# Fitting a nanobody to a peptidylprolyl isomerase

A pocket lined with aromatic rings and edged with polar groups poses a double problem: a binder must cover the nonpolar surface while finding partners for the hydrogen-bonding groups it buries. The peptidylprolyl isomerase of Guillardia theta presents such a site, and the binder here is a 122-residue nanobody. All structures and outcomes are computed, with nothing measured in a laboratory.

Target sequence: MVVEDMKVGEGKTAESQDTVTMKYVGRLEDGTQFDASSRFKFTIDAGEVIKGWDRGVKGMKKGGKRKLTIPPKLGYGKRGSPPEIPPNSTLIFEVELLSIS

Starting nanobody: EVQLQASGGGFVQPGGSLRLSCAASGSISSFKFVGWFRQAPGKEREFVSAIRGSGSDTSYYADSVKGRFTISRDNSKNTVYLQMNSLRAEDTATYYCAPLKNSPGRPGSYYWGQGTQVTVSS

Predicted complex (target, then binder):
């Protein structure tokens, strides 16, 4: 899994069990966008999201931006996530941490 | 929690048609997609088709059903339909419908319900 800080945020660091609000765009390796959200809320390490997100969002600060390159084993694996994510997909997410609750 | 209930299965000869219904207890417009899946005995559950819950009628089909199956929705009835034409023995399965979550949510935690049996046999 590759984590690239595009912008380092400030203030509190997102940690396990924090509830965070995110903005994101998700793409397949070929550049095809499969999803985006201007506001998505989840709790880190609570089983709500794929493993790559739990790992990749941890350590971000408010206003920070990251590019996450998530291999299938940390994403949706052999099954994918129909209809938009095929089997064995590497996922590219650009994420921004909007707030920590 | 909105529940989805599949119905409309039955016995049909090869080449026949059936129309399945997926009735929701609440609004389907709140889901990104409503999807159809099927599972034959001894096989893994597989994706069949999906349609957006609101806005455009953007729809997806597994290669094995393209050109034979048509998905549609009626938001006023909170119901999604699967029109299955030119049925084959390989289409025999229990069919389920489920809401599809936005990424990056985890797959596969859905309550699938009983499903509806489709049997294609001479």
């Amino acid at each position: 899994m590759v984590v690239e800080d595009m912008k380092v945020g400030e203030g509190k660091t997102a940690e396990s069990q924090d509830t965070v609000t995110m903005k994101y765009v998700g793409r397949l390796e070929d550049g095809t966008q499969f999803d985006a959200s201007s506001r998505f809320k989840f709790t880190i390490d609570a089983g709500e999201v794929i493993k790559g997100w739990d790992r990749g969002v941890k350590g971000m600060k408010k206003g920070g931006k990251r590019k996450l390159t998530i291999p299938p084993k940390l994403g949706y694996g052999k099954r994918g996530s129909p209809p938009e994510i095929p089997p064995n997909s590497t996922l590219i997410f650009e994420v921004e941490l909007l707030s920590i609750s | 929690e909105v529940q989805l209930q599949a119905s409309g299965g039955g016995f049909v000869q090869p080449g026949g048609s059936l129309r399945l219904s997926c009735a929701a207890s609440g609004s389907i417009s709140s889901f990104k997609f409503v999807g159809w899946f099927r599972q034959a005995p001894g096989k893994e559950r597989e994706f069949v088709s999906a349609i957006r819950g609101s806005g455009s009628d953007t729809s997806y089909y597994a290669d094995s059903v393209k050109g034979r199956f048509t998905i549609s929705r009626d938001n006023s009835k909170n119901t999604v339909y699967l029109q299955m034409n030119s049925l084959r023995a390989e289409d025999t399965a229990t069919y389920y419908c489920a809401p599809l979550k936005n990424s990056p949510g985890r797959p596969g935690s859905y309550y699938w319900g009983q499903g509806t049996q489709v049997t294609v046999s001479s």

Numbering is sequential along each chain, with no antibody scheme applied. Residues belong to the binder unless marked as the target's.

The binder's third complementarity-determining loop, CDR3, places Pro104 among target Tyr24, Phe40, Val49, Trp53 and Phe93. Nearby, Phe33 of CDR1, Ala50 of CDR2 and framework residues Phe47 and Tyr60 gather around target Pro83. Each round makes swaps in the incumbent, the best design so far, and compares the variant with it.

## Round 1: p.Lys32Pro + p.Gly105Phe + p.Arg106Ile

Lys32 in CDR1 forms salt bridges with target Asp35 and Glu84. In CDR3, Gly105 hydrogen-bonds to target Tyr76, and Arg106 lies against target Gly47 and Val49. With these swaps, the binder is predicted to bind more loosely, so the incumbent stays. The model cannot place the variant reliably. Losing the lysine's charge could matter, but no swap is isolated.

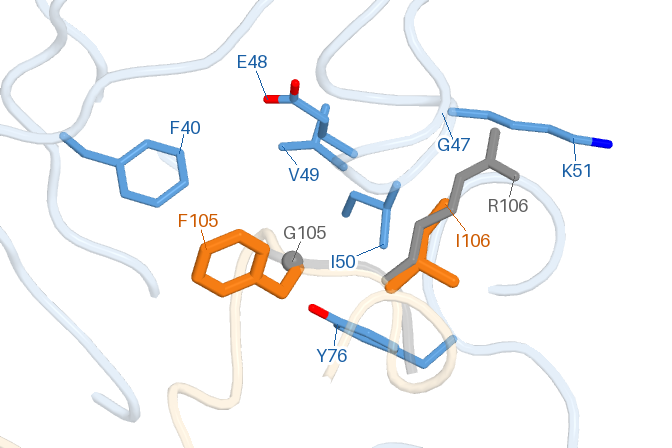
The swaps p.Arg106Ile + p.Gly105Phe near target Phe40, Glu48 and Val49, with old side chains gray, new ones orange and target residues blue. Throughout, dashed lines are the polar contacts of just the one model drawn; the text follows the consensus of the predictions, so the two can differ.

## Round 2: p.Asn102Ser + p.Ser103Ala + p.Pro107Gln

In CDR3, Asn102 grazes target Tyr24 and Asp35, Ser103 bonds to both through its backbone, and Pro107 rests on target Tyr76. Predicted affinity improves, and the variant becomes the incumbent. Ser102 remains peripheral, Ala103 lies against target Phe34 and Tyr76, and Gln107 hydrogen-bonds to target Ser81. A methyl group among aromatic rings and a new polar partner may both help.

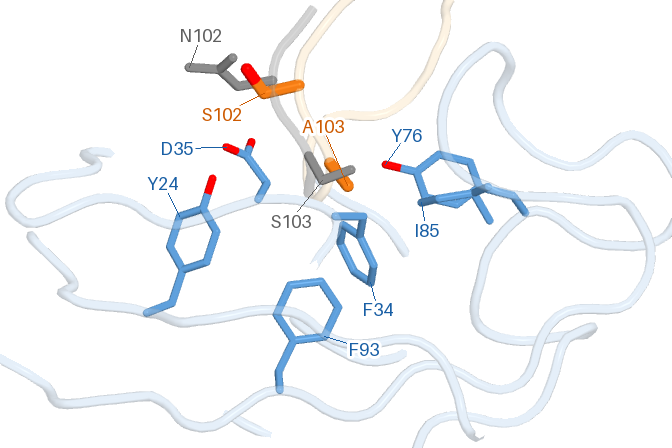
The swaps p.Ser103Ala + p.Asn102Ser near target Tyr24, Phe34 and Asp35.

## Round 3: p.Ser109Trp

Ser109 in CDR3 has no lasting contact with the target. The modelled interaction is essentially unaffected, and the swap is not kept. Tryptophan reaches target Arg79 and Pro82, but covering this loop surface apparently adds little by itself.

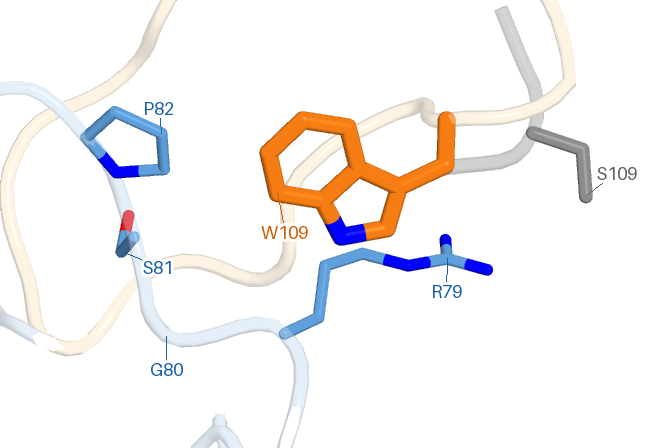
The swap p.Ser109Trp beside target Arg79 and Pro82.

## Round 4: p.Pro104Leu

Pro104 occupies the aromatic pocket, its backbone hydrogen-bonded to target Ile50 and Tyr76. The variant is predicted to be a much weaker binder than the incumbent and is discarded. No dependable pose emerges. Leucine is hydrophobic too, so the pocket probably needs proline's compact ring and constrained backbone.

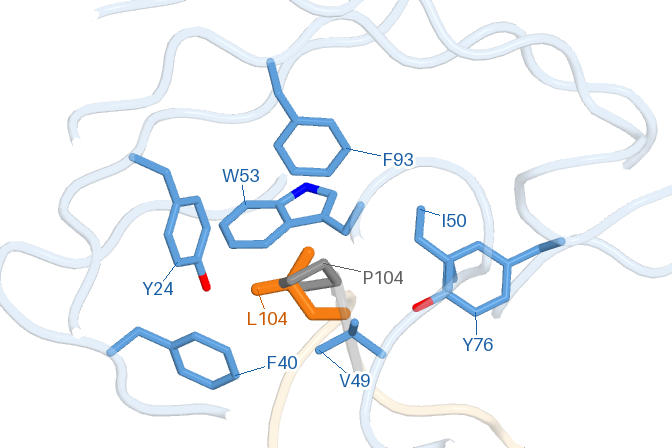
The swap p.Pro104Leu among target Tyr24, Phe40, Trp53 and Phe93.

## Round 5: p.Pro104Tyr

The same proline, which touches four of the target's aromatic rings, now gives way to an aromatic residue. Relative to the incumbent, this swap is predicted to strongly disfavor complex formation, and proline stays. The pose is again uncertain. Tyrosine is probably too large and, like leucine, cannot hold the backbone as proline does.

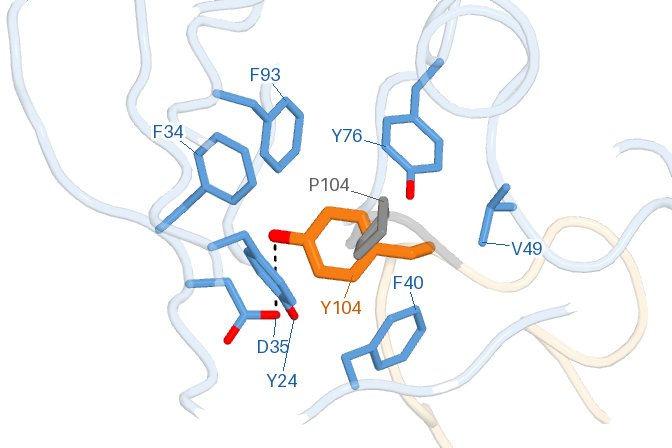
The swap p.Pro104Tyr among target Tyr24, Phe40 and Phe93.

## Round 6: p.Ser102Tyr + p.Ala103Leu

Ser102 skims target Tyr24, Asp35 and Tyr76, while Ala103 sits against target Phe34 and Tyr76. With both enlarged, the binder is expected to bind more loosely, and the pair is dropped. Tyr102 meets target Asp35 and Leu103 reaches target Ile85, but Gln107 loses its bond to target Ser81. Added bulk may shift the loop.

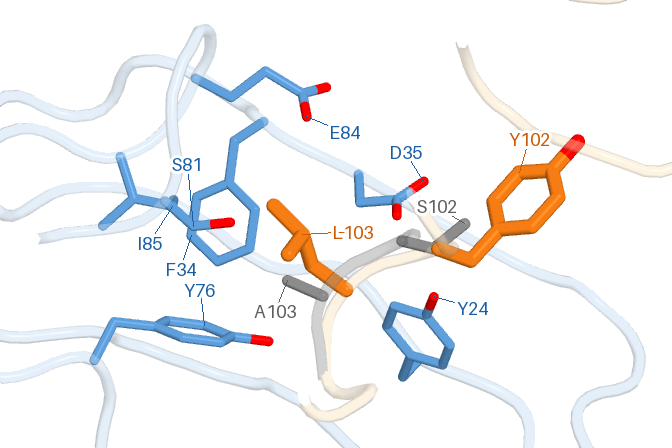
The swaps p.Ala103Leu + p.Ser102Tyr near target Phe34, Asp35 and Ile85.

## Round 7: p.Arg106Ile

Arg106 runs along target Gly47, Glu48 and Val49, hydrogen-bonding to the backbones of the last two. Computed affinity improves, making this variant the incumbent. Isoleucine keeps the backbone bond to target Glu48 and nestles against target Glu48, Val49 and Ile50, while Gln107 gains a bond to the backbone of target Pro82. A compact, branched hydrophobe seems to suit this edge better than a long, flexible cation. The swap is therefore unlikely to explain round 1.

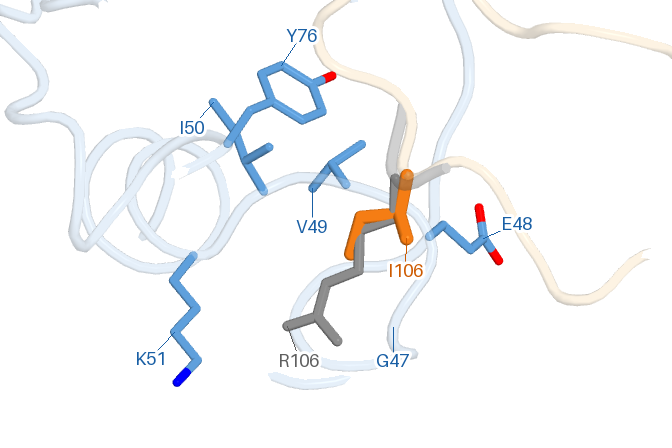
The swap p.Arg106Ile along target Glu48, Val49 and Ile50.

## Round 8: p.Leu100Asp + p.Lys101Arg + p.Gly105Ile

In CDR3, Leu100 brushes target Pro82 and Pro83, Lys101 brushes target Glu84, and Gly105 bonds to target Tyr76. The predicted interaction suffers greatly, and the incumbent stands. Ile105 adds contact with target Phe40, Arg101 finds no stable partner, and Asp100 remains near the prolines. A carboxylate beside those nonpolar rings may be costly, though the swaps cannot be separated.

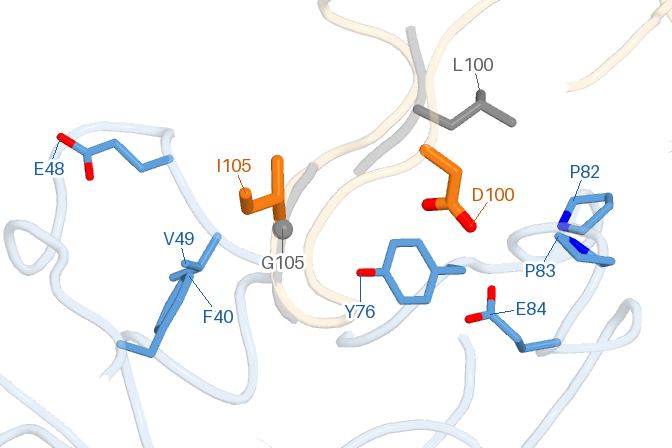
The swaps p.Gly105Ile + p.Leu100Asp with target Phe40, Pro82 and Pro83.

## Round 9: p.Phe33Arg + p.Gly105Tyr

Phe33 covers target Pro83 and Glu84, and Gly105 offers only its backbone bond to target Tyr76. The variant is a far weaker predicted binder and is set aside. Tyr105 touches target Phe40 and Arg33 forms a salt bridge with target Glu84, but both Arg33 and Ala50 lose hold of target Pro83. An exposed ion pair may poorly replace ring-on-ring packing.

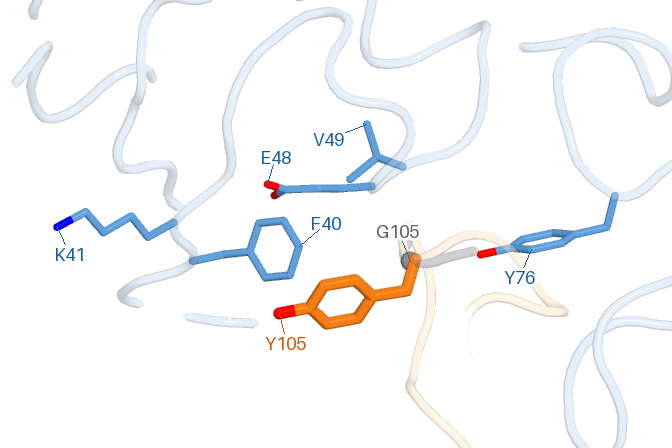
The swap p.Gly105Tyr near target Phe40, Val49 and Tyr76.

## Round 10: p.Arg52Phe + p.Ile106Phe

Arg52 in CDR2 only just reaches target Asp35, while Ile106 lies along target Glu48, Val49 and Ile50. In the model, these swaps disfavor complex formation, and neither is kept. Phe52 makes no lasting contact. Phe106 retains the backbone bond but packs against target Val49 alone, suggesting that a flat ring fits less well than a branched chain.

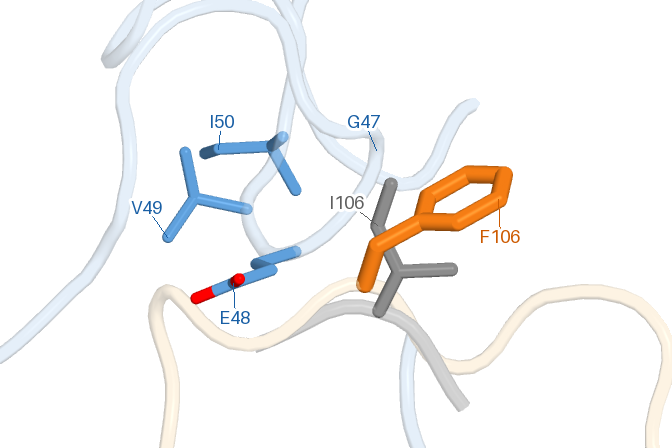
The swap p.Ile106Phe beside target Glu48, Val49 and Ile50.

## Round 11: p.Ser30Ile + p.Lys101Tyr + p.Ser109Trp

Ser30 in CDR1 and Ser109 stand clear of the target, and Lys101 grazes target Glu84. Once swapped, the binder is predicted to bind more loosely, leaving the incumbent in place. Ile30 and Tyr101 have no steady partners, and Trp109 only skims target Arg79 and Pro82. The contacts offer no clear explanation.

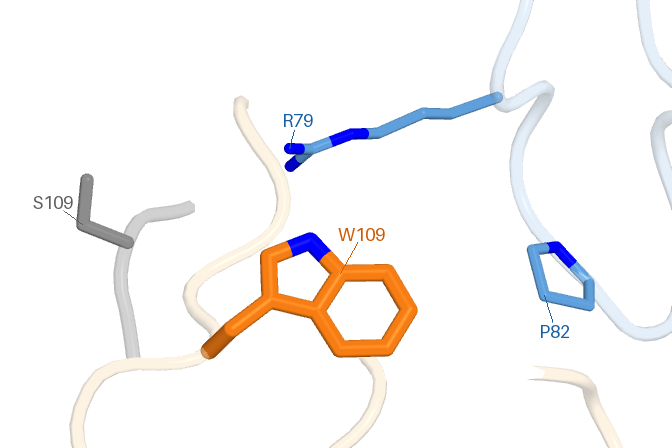
The swap p.Ser109Trp near target Arg79 and Pro82, with the old binder laid onto the new pose.

## Round 12: p.Arg52Lys + p.Gly105Val + p.Ile106Gly

Arg52 brushes target Asp35, Gly105 bonds to target Tyr76, and Ile106 covers target Glu48 through Ile50. Predicted affinity declines, and the variant is dropped. Lys52 is out of contact, while Val105 gains target Phe40. Gly106 keeps the backbone bond but has no side chain to pack, a loss that may outweigh any gain next door.

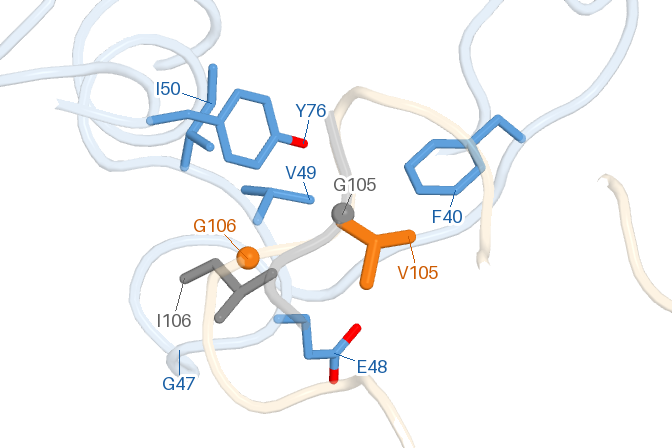
The swaps p.Ile106Gly + p.Gly105Val near target Phe40, Glu48 and Val49.

## Round 13: p.Phe33Lys + p.Leu100Val + p.Pro104Leu

Phe33 rests on target Pro83 and Glu84, Leu100 borders the target's proline pair, and Pro104 fills the pocket. The modelled interaction suffers severely, so the incumbent remains. No reliable pose is found. Given round 4, losing Pro104 could be explanation enough.

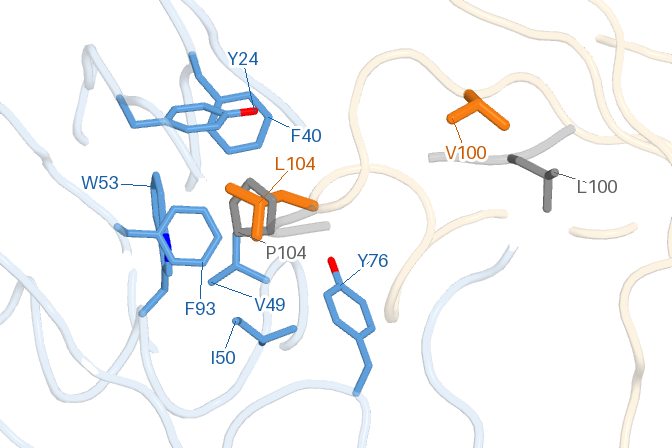
The swaps p.Pro104Leu + p.Leu100Val, with target Tyr24, Phe40 and Trp53 drawn.

## Round 14: p.Phe33Ile + p.Arg52Tyr + p.Leu100Gly

Phe33 and, more lightly, Leu100 touch target Pro83, while Arg52 grazes target Asp35. The variant is expected to be a much weaker binder and is not adopted. Its placement is uncertain. Shrinking two side chains near the target's prolines may dismantle the surface that receives them.

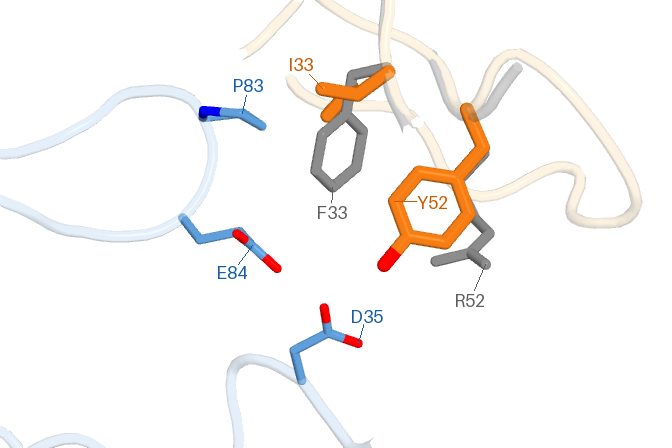
The swaps p.Phe33Ile + p.Arg52Tyr near target Asp35, Pro83 and Glu84, with the variant laid onto the earlier design's pose.

## Round 15: p.Lys101Tyr + p.Gly105Val + p.Ser109Trp

Lys101 skims target Glu84, Gly105 bonds to target Tyr76, and Ser109 has no regular partner. Together, the swaps are predicted to favor complex formation, and all three enter the incumbent. Val105 packs against target Phe40 while preserving the backbone bond, Trp109 covers target Arg79 and Pro82, and Tyr101 makes no lasting contact. Each swap has appeared in a losing combination, so context evidently matters. Valine may help here because Ile106 remains beside it.

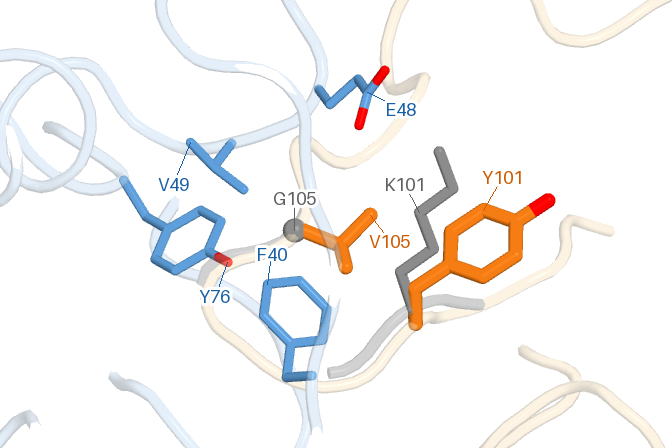
The swaps p.Gly105Val + p.Lys101Tyr, with target Phe40, Val49 and Tyr76 drawn.

## Round 16: p.Gly108Glu + p.Tyr110Phe

In CDR3, Gly108 has no stable target contact and Tyr110 leans on target Arg79. With this pair adopted, the binder is predicted to bind more tightly and becomes the incumbent. Phe110 keeps the same partner and Glu108 gains none, so the contacts do not explain the improvement. Glutamate might restrain the loop or attract the target's arginine from a distance.

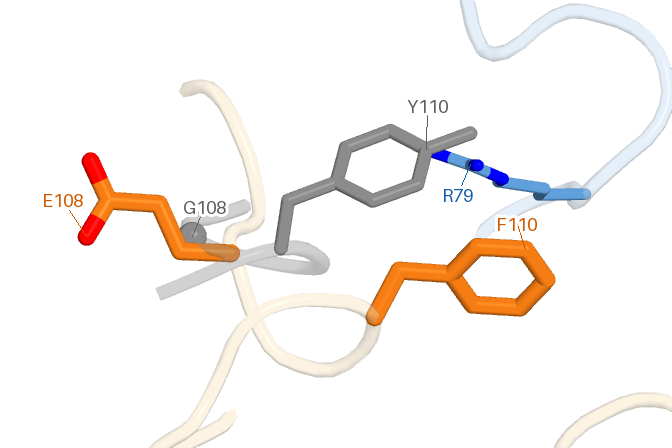
The swaps p.Tyr110Phe + p.Gly108Glu near target Arg79.

## Round 17: p.Ile106Arg + p.Trp109Ser + p.Phe110Tyr

Ile106 touches target Glu48 and Val49, Trp109 and Phe110 share target Arg79, and Trp109 also meets target Pro82. With the starting residues restored at these positions, computed affinity declines, and the incumbent stays. Arg106 spreads across target Gly47 through Ile50, but Ser109 and Tyr110 make no steady contact. Uncovering target Arg79 may add to the cost of arginine suggested by round 7.

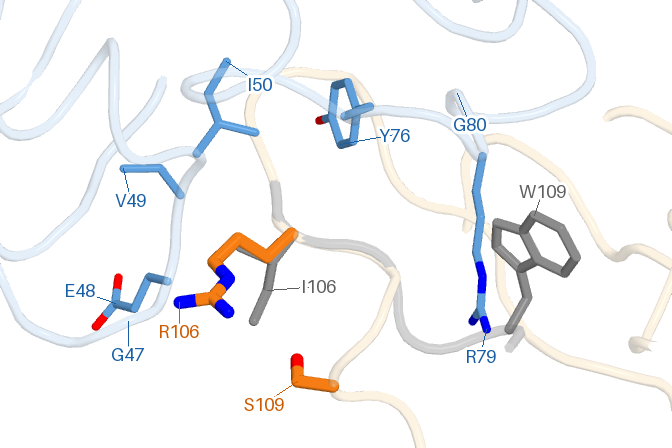
The swaps p.Ile106Arg + p.Trp109Ser near target Glu48, Val49 and Arg79.

## What the target asks of a binder

The best design comes from round 16. It has a confidently modelled interface and is predicted to bind far better than the start. It carries p.Lys101Tyr + p.Asn102Ser + p.Ser103Ala + p.Gly105Val + p.Arg106Ile + p.Pro107Gln + p.Gly108Glu + p.Ser109Trp + p.Tyr110Phe, all in CDR3.

Final nanobody: EVQLQASGGGFVQPGGSLRLSCAASGSISSFKFVGWFRQAPGKEREFVSAIRGSGSDTSYYADSVKGRFTISRDNSKNTVYLQMNSLRAEDTATYYCAPLYSAPVIQEWFYWGQGTQVTVSS

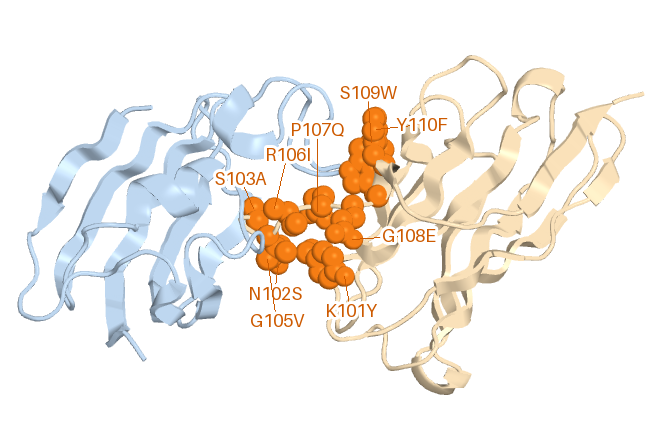
The whole final complex, with the target pale blue, the binder pale orange and side chains that differ from the start as orange spheres.

The predictions favor proline at binder position 104, seated in the aromatic pocket with backbone bonds to target Ile50 and Tyr76. They favor small residues at 102 and 103, followed by branched hydrophobes: valine at 105 against target Phe40 and isoleucine at 106 along target Glu48 and Val49. Of these flanking choices, only Ile106 is tested alone.

Around the rim, the favored design has Lys32 pairing with target Asp35 and Glu84, Gln107 bonding to target Ser81, and aromatics at 109 and 110 against target Arg79. Phe33 and the framework aromatics enclose target Pro82 and Pro83.

The predictions argue most directly against replacing Pro104. On the evidence of combined swaps, they also discourage losing Phe33 or Leu100, enlarging 102 and 103 together, and placing phenylalanine or glycine at 106. Added contacts alone do not ensure better predicted binding, and the gains come where the central proline and its backbone bonds are preserved.